Nanobody design review: a DUF493 domain-containing protein

The target is a DUF493 domain-containing protein from unclassified Flavobacteriaceae.

Target sequence: MSLNANNDEFYSRFHEQLKKSQSWPGKYMFKFILKSNHTDINKLKDFFKKFKKKISIRSSSKENYISITITVSLISSQDVILTYKKVSKIKGIIMI

Starting nanobody, numbered sequentially along the chain: EVQLVESGGGLVQAGGSLRLSCVASGIIFSILGMAWYRQPPGNERDWVATIIFSFLFYADSVKGRFTVSRDNAKNTLYLQMNSLEPEDTATYYCWDIFSQIWGQGTLVTVSS

Computed backbone of the complex, before any changes:
Amino acid sequence: MSLNANNDEFYSRFHEQLKKSQSWPGKYMFKFILKSNHTDINKLKDFFKKFKKKISIRSSSKENYISITITVSLISSQDVILTYKKVSKIKGIIMI
Amino acid sequence: EVQLVESGGGLVQAGGSLRLSCVASGIIFSILGMAWYRQPPGNERDWVATIIFSFLFYADSVKGRFTVSRDNAKNTLYLQMNSLEPEDTATYYCWDIFSQIWGQGTLVTVSS
Repeated sequence: MSLNANNDEFYSRFHEQLKKSQSWPGKYMFKFILKSNHTDINKLKDFFKKFKKKISIRSSSKENYISITITVSLISSQDVILTYKKVSKIKGIIMI
Repeated sequence: EVQLVESGGGLVQAGGSLRLSCVASGIIFSILGMAWYRQPPGNERDWVATIIFSFLFYADSVKGRFTVSRDNAKNTLYLQMNSLEPEDTATYYCWDIFSQIWGQGTLVTVSS
């Protein structure tokens, strides 16, 4: 999923809000839905491999999805923006 | 400072319809990443639907029955719920994905 030019304007505004709304370094919680595909889960985990993080996973066999929550300790609000841009490229990920 | 307020819940008979609203206040930018969750009595809060930029996603159990829409001028997120079933009984919450703010919830009860 590629982001268009209007998304750049959104990310700029979002970055300003993040700087105001909490102190940095700080924690940010990413929440995702993934289809039951372990390859996509590993790609997602690899993006966060070098960060201090807490991961919580819940399976939904009825919906055939995995719900994953990754709470990450990040140095700056810009890291949140960069992370969203990177993970949006993973096919089958739904941000929640 | 940032608040989400859900409304539109109530008691409805199976097969009926409801439209939920979620009004965002105190946010400077538009509501471009929002989700609906629901918490059935005695259960965990479950993902229902997401609208993010121009993309829409639904949990399989609600696909074809529920529709998410957004009015950016009013900072309002909607959930149109049709063909309601008793299993849809839950407190419904809106969630701002980027700001990470929950609403207070609105109760939907579907009677048989």

Every structure and outcome here is a model's prediction, and no binding has been measured.

The F57V mutant shows essentially unchanged predicted binding. In the binder's CDR2, F57 rests against the target's I94, and valine keeps that contact. A small hydrophobic side chain seems to serve as well as the ring. With nothing gained, the starting sequence remains the working design.

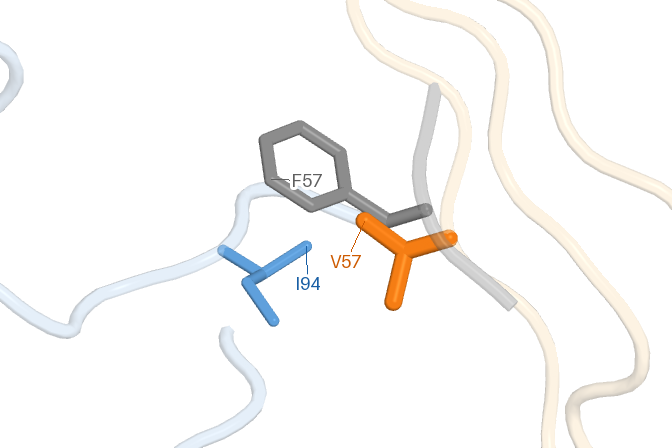
F57V beside target I94, with the old side chain in gray, the new one in orange and target residues in blue. Each close-up shows one of several predicted models, with close polar atoms joined by dashes; the text counts only contacts that most of the models share.

The computed effect of T50V on binding is negative. T50, also in CDR2, hydrogen-bonds to the backbone of target M95. Valine has nearly the same shape but no hydroxyl, so it gives up that bond and leans on target I96 instead. The added hydrophobic contact apparently does not make up for the polar one, and threonine stays.

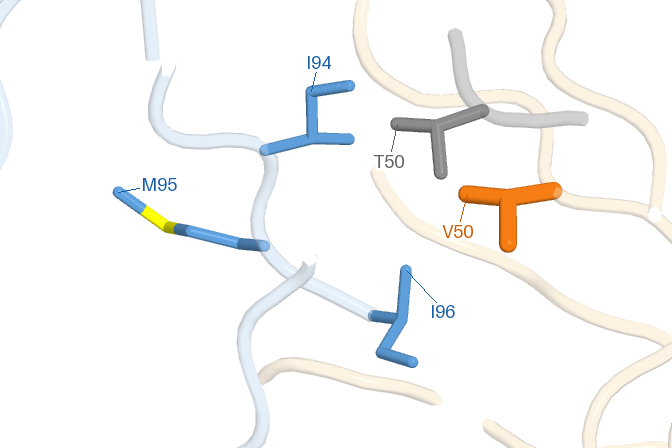
T50V with target I94, M95 and I96.

Modeling F98E suggests much poorer binding. F98 in CDR3 sits against the target's aromatic F10, F14 and Y84, and its backbone hydrogen-bonds to target Y28. The mutant cannot be placed reliably on the target, so its contacts are unknown. A likely cause is the cost of stripping water from a carboxylate among those rings.

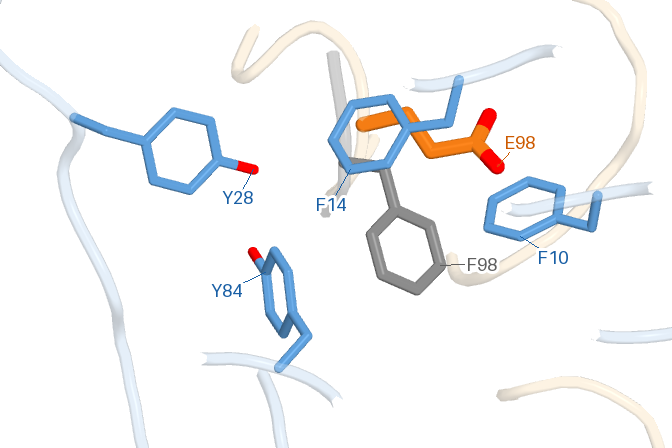
F98E overlaid on the earlier design's pose, with target F10, F14, Y28 and Y84.

The modeled complex suggests that F98Y loosens binding relative to the working design. Tyrosine still meets target F14 and reaches Q17, but it leaves F10 and Y84 and loses the backbone bond to Y28. The binder's F29 also comes off target F10, F14 and Q17. The extra hydroxyl may fit poorly where the phenylalanine lay, displacing the ring. The swap is dropped.

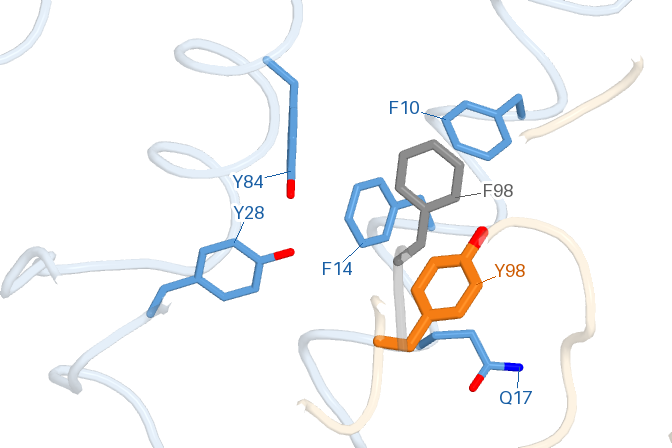
F98Y with target F10, F14, Q17, Y28 and Y84.

Introduced into the working design, T50Q produces a large loss in predicted binding. Threonine's bond to the target's M95 backbone comes from a short side chain, and the longer glutamine yields no trustworthy complex. Since both can hydrogen-bond, polarity alone does not seem to be enough here, and length may be the problem.

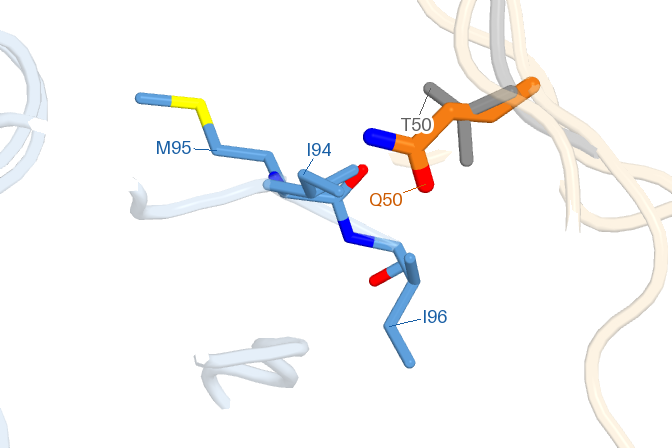
T50Q overlaid on the earlier design's pose, with target I94, M95 and I96.

The F53D mutant is expected to bind more readily than the working design. F53 in CDR2 lies against L3, N7 and F10 near the target's N-terminus, whereas aspartate holds no consistent contact. Elsewhere, binder L32 gains target R13 and F14, and the backbone of binder I97 bonds to target Y28, while binder F29 leaves target F10, F14 and Q17. Removing the ring may let the neighboring loops settle better against the target's helix. F53D is carried forward.

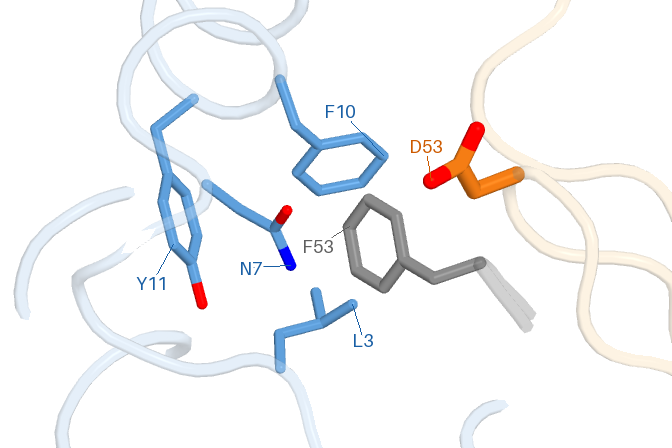
F53D with target L3, N7, F10 and Y11.

The F98V mutant shows better predicted binding. In the working design, F98 touches target F10, F14, Y84 and M95, while the smaller valine sits against F14 and Q17. Binder F29 and S30 now engage target Q17, and framework W47 trades target I96 for K35. Binder T50 loses its bond to the M95 backbone, so that bond is not indispensable.

Tyrosine at 98 also meets target F14 and Q17, so those partners alone do not explain the gain. A compact, nonpolar side chain may let the interface seat better, although tyrosine was tried before F53D was present. F98V joins F53D in the working design.

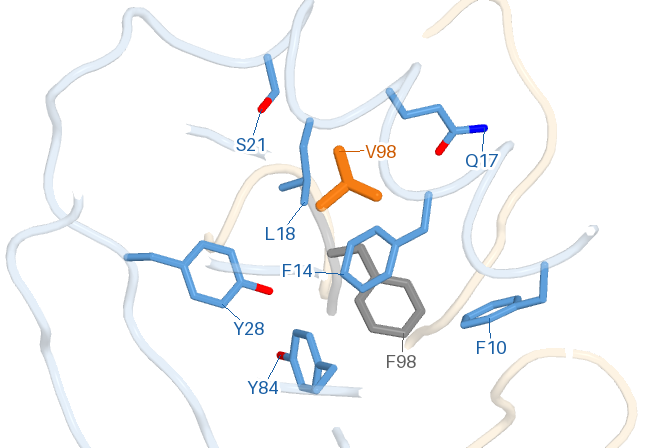
F98V with target F10, F14, Q17, L18, S21, Y28 and Y84.

The computed effect of I97Y on binding is strongly negative. I97 in CDR3 nestles among target F14, Y84 and I96. Tyrosine keeps the backbone bond to target Y28, lies against M95 and I96 and hydrogen-bonds to their backbone, but it abandons F14 and Y84. The new polar bonds appear to be a poor exchange for isoleucine's fit against those rings, and I97 stays.

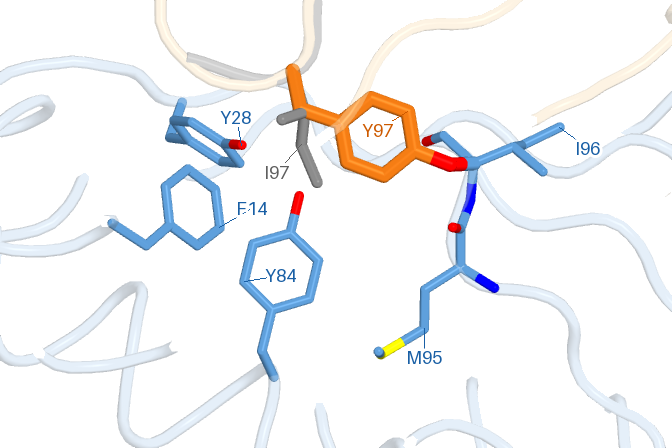
I97Y with target F14, Y28, Y84, M95 and I96.

Modeling D53R suggests poorer binding. With V98 in place, binder D53 hydrogen-bonds to target N7 and rests against F10. Arginine keeps only F10, and binder S30 and L32 lose their hold on target Q17. A long, positive side chain seems a poor substitute for a short hydrogen-bond acceptor, though this swap cannot separate size from charge.

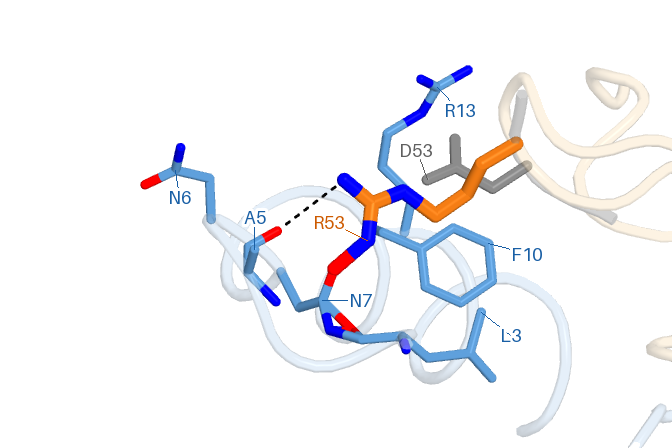
D53R with target L3, A5, N6, N7, F10 and R13.

The modeled complex suggests that T50M greatly loosens binding. T50 now sits against target I94 and I96, and methionine keeps both while extending to I33. However, binder W47, which also uses target I33, loses target K35 and I94 and its backbone bond to Y65. Methionine probably crowds the tryptophan. Together with the glutamine result, this argues for a short side chain at 50.

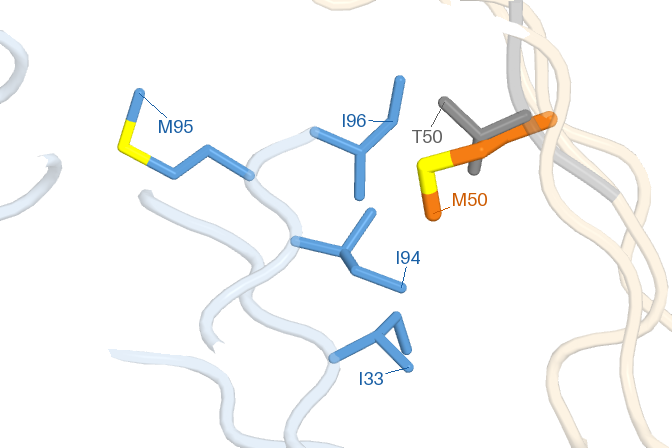
T50M with target I33, I94, M95 and I96.

Introduced into the working design, the reversion D53F produces a loss in predicted binding. The ring touches target N7, E9 and F10 but cannot make aspartate's hydrogen bond to N7, and binder W47 and Y58 both lose target K35. Aspartate is thus favored over phenylalanine whether position 98 holds phenylalanine or valine, and it is kept.

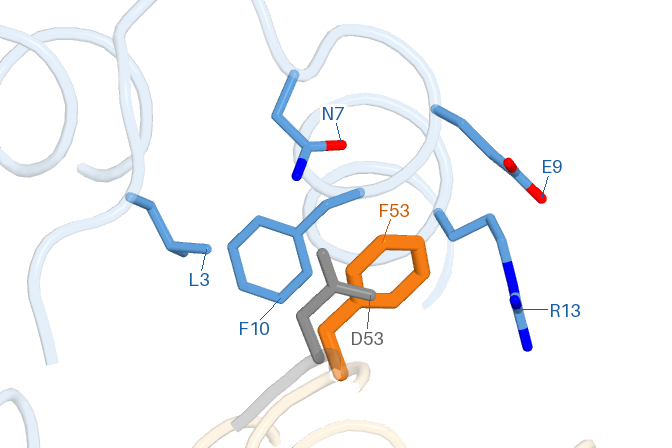
D53F with target L3, N7, E9, F10 and R13.

The Q100E mutant is expected to bind far less readily than the working design. Q100 in CDR3 lies against target Y28 and hydrogen-bonds to target Q22 and the backbone of M29. With glutamate, the model finds no dependable binding arrangement. The shape is almost identical, but the amide's ability to donate hydrogen bonds is gone and a charge is added. Either change could account for the loss.

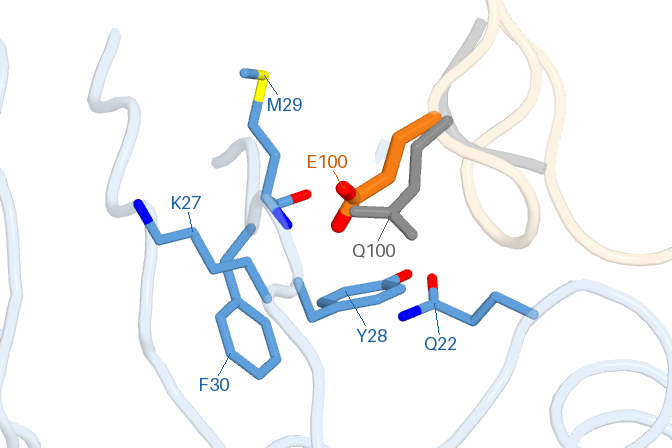
Q100E overlaid on the earlier design's pose, with target Q22, K27, Y28, M29 and F30.

The S30G mutant shows poorer predicted binding. S30 in CDR1 hydrogen-bonds to target Q17 through its backbone, and glycine makes no lasting contact. Glycine has the same backbone atoms, so the effect is probably indirect: a more flexible loop may not hold them in position. Serine stays.

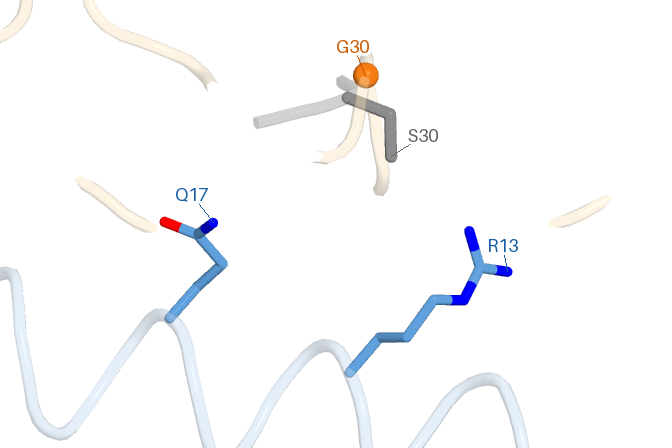
S30G with target R13 and Q17.

The computed effect of L32S on binding is strongly negative. L32 in CDR1 covers F10, R13, F14 and Q17 along a face of the target's helix. Serine forms a hydrogen bond to Q17 but gives up all of that packing. This site appears to need enough nonpolar bulk to span neighboring helical turns, which a small polar residue cannot supply.

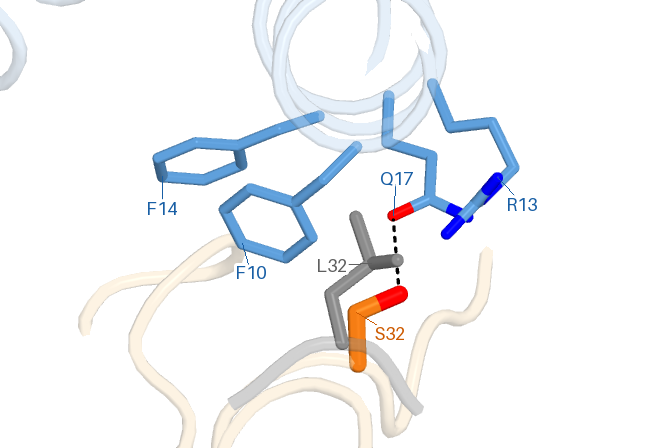
L32S with target F10, R13, F14 and Q17.

Modeling D53I suggests much poorer binding. Isoleucine retains aspartate's contact with target F10 but lacks the bond to N7, and binder W47 loses target K35 and Y65. Arginine, phenylalanine and isoleucine all touch F10 without bonding to N7, which suggests that a short polar group suits position 53. The contacts do not clearly explain why isoleucine fares worst.

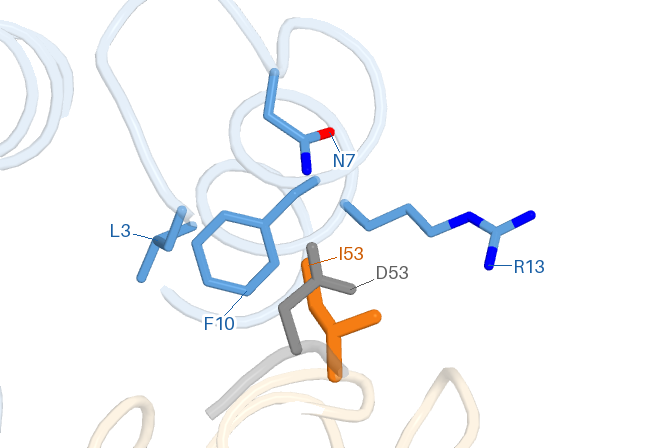
D53I with target L3, N7, F10 and R13.

The modeled complex suggests that F29Y leaves binding about the same. In the working design, F29 in CDR1 touches only target Q17, and tyrosine merely grazes Q17 and K20. The position seems peripheral enough to accept a hydroxyl without benefiting from it, so phenylalanine is retained.

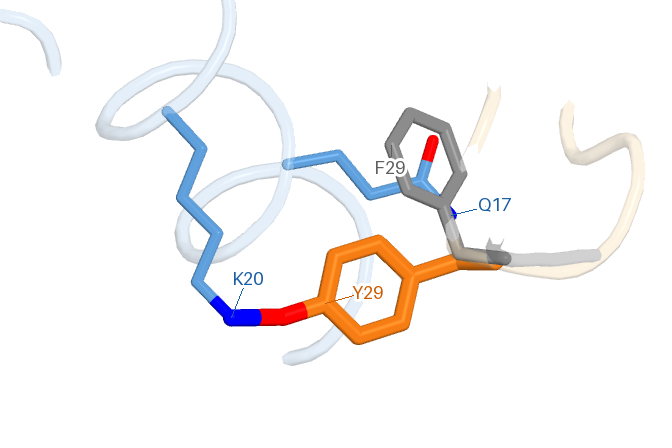
F29Y with target Q17 and K20.

Introduced into the working design, V98G produces a large loss in predicted binding. Valine sits against target F14 and Q17, whereas glycine only brushes these and nearby L18 and S21. Binder W95 also loses target M29 and I96. Removing the side chain probably leaves a gap and loosens CDR3, so the benefit of shrinking position 98 has a limit. Valine stays.

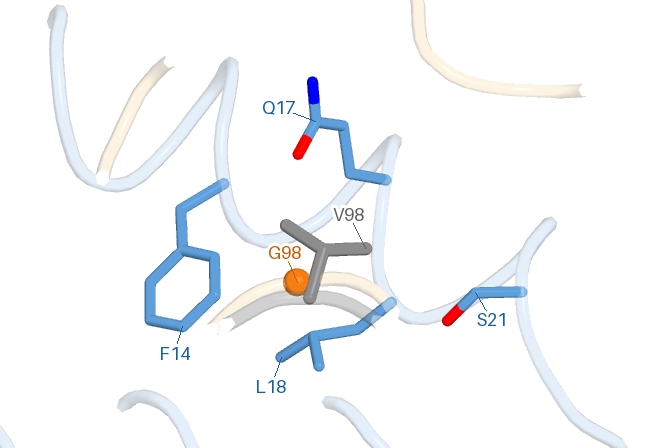
V98G with target F14, Q17, L18 and S21.

The best design overall is the starting nanobody with F53D and F98V. Its modeled interface is confident, and it is predicted to bind far better than the start.

Final sequence: EVQLVESGGGLVQAGGSLRLSCVASGIIFSILGMAWYRQPPGNERDWVATIIDSFLFYADSVKGRFTVSRDNAKNTLYLQMNSLEPEDTATYYCWDIVSQIWGQGTLVTVSS

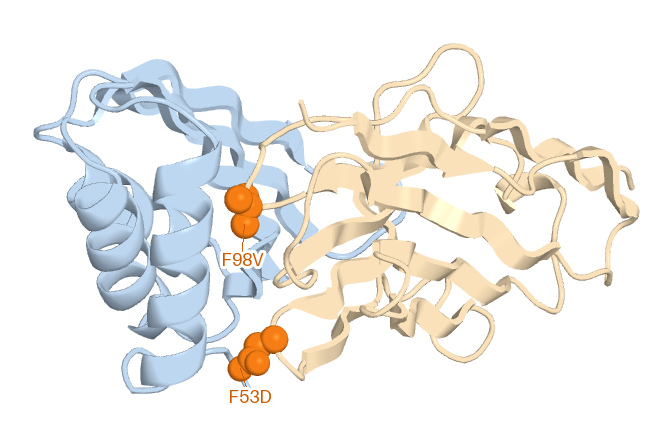
The whole final complex, with the target in pale blue, the binder in pale orange and the side chains that differ from the start as orange spheres.

Against this target, the predictions favor aliphatic side chains on the helical face formed by F10, R13, F14 and Q17. That means leucine at binder position 32, valine at 98, and isoleucine at 97, which also reaches target Y84 and I96. Around this core, they favor aspartate at 53 near target N7, serine at 30 by Q17, and a neutral glutamine at 100 bridging Q22 and the M29 backbone. Position 50 does best with short, polar threonine beside target I94 and I96, while 29 and 57 tolerate the swaps tried.

The rest of the modeled interface includes binder W47 on target I33, K35, Y65 and I94, and binder W95 on target M29, K31 and I96. Binder E44 and D46 pair with target R58, and binder D60 with target K35. None of these binder residues was swapped, so their importance is inferred only from contacts.

The predictions disfavor glutamate at 98 or 100, tyrosine at 97 or 98, long side chains at 50, and bulky or hydrophobic ones at 53. They also disfavor cutting 32 down to serine, or 30 or 98 to glycine. Throughout, a side chain that fits its site and leaves its neighbors well seated appears to count for more than one that simply touches more of the target.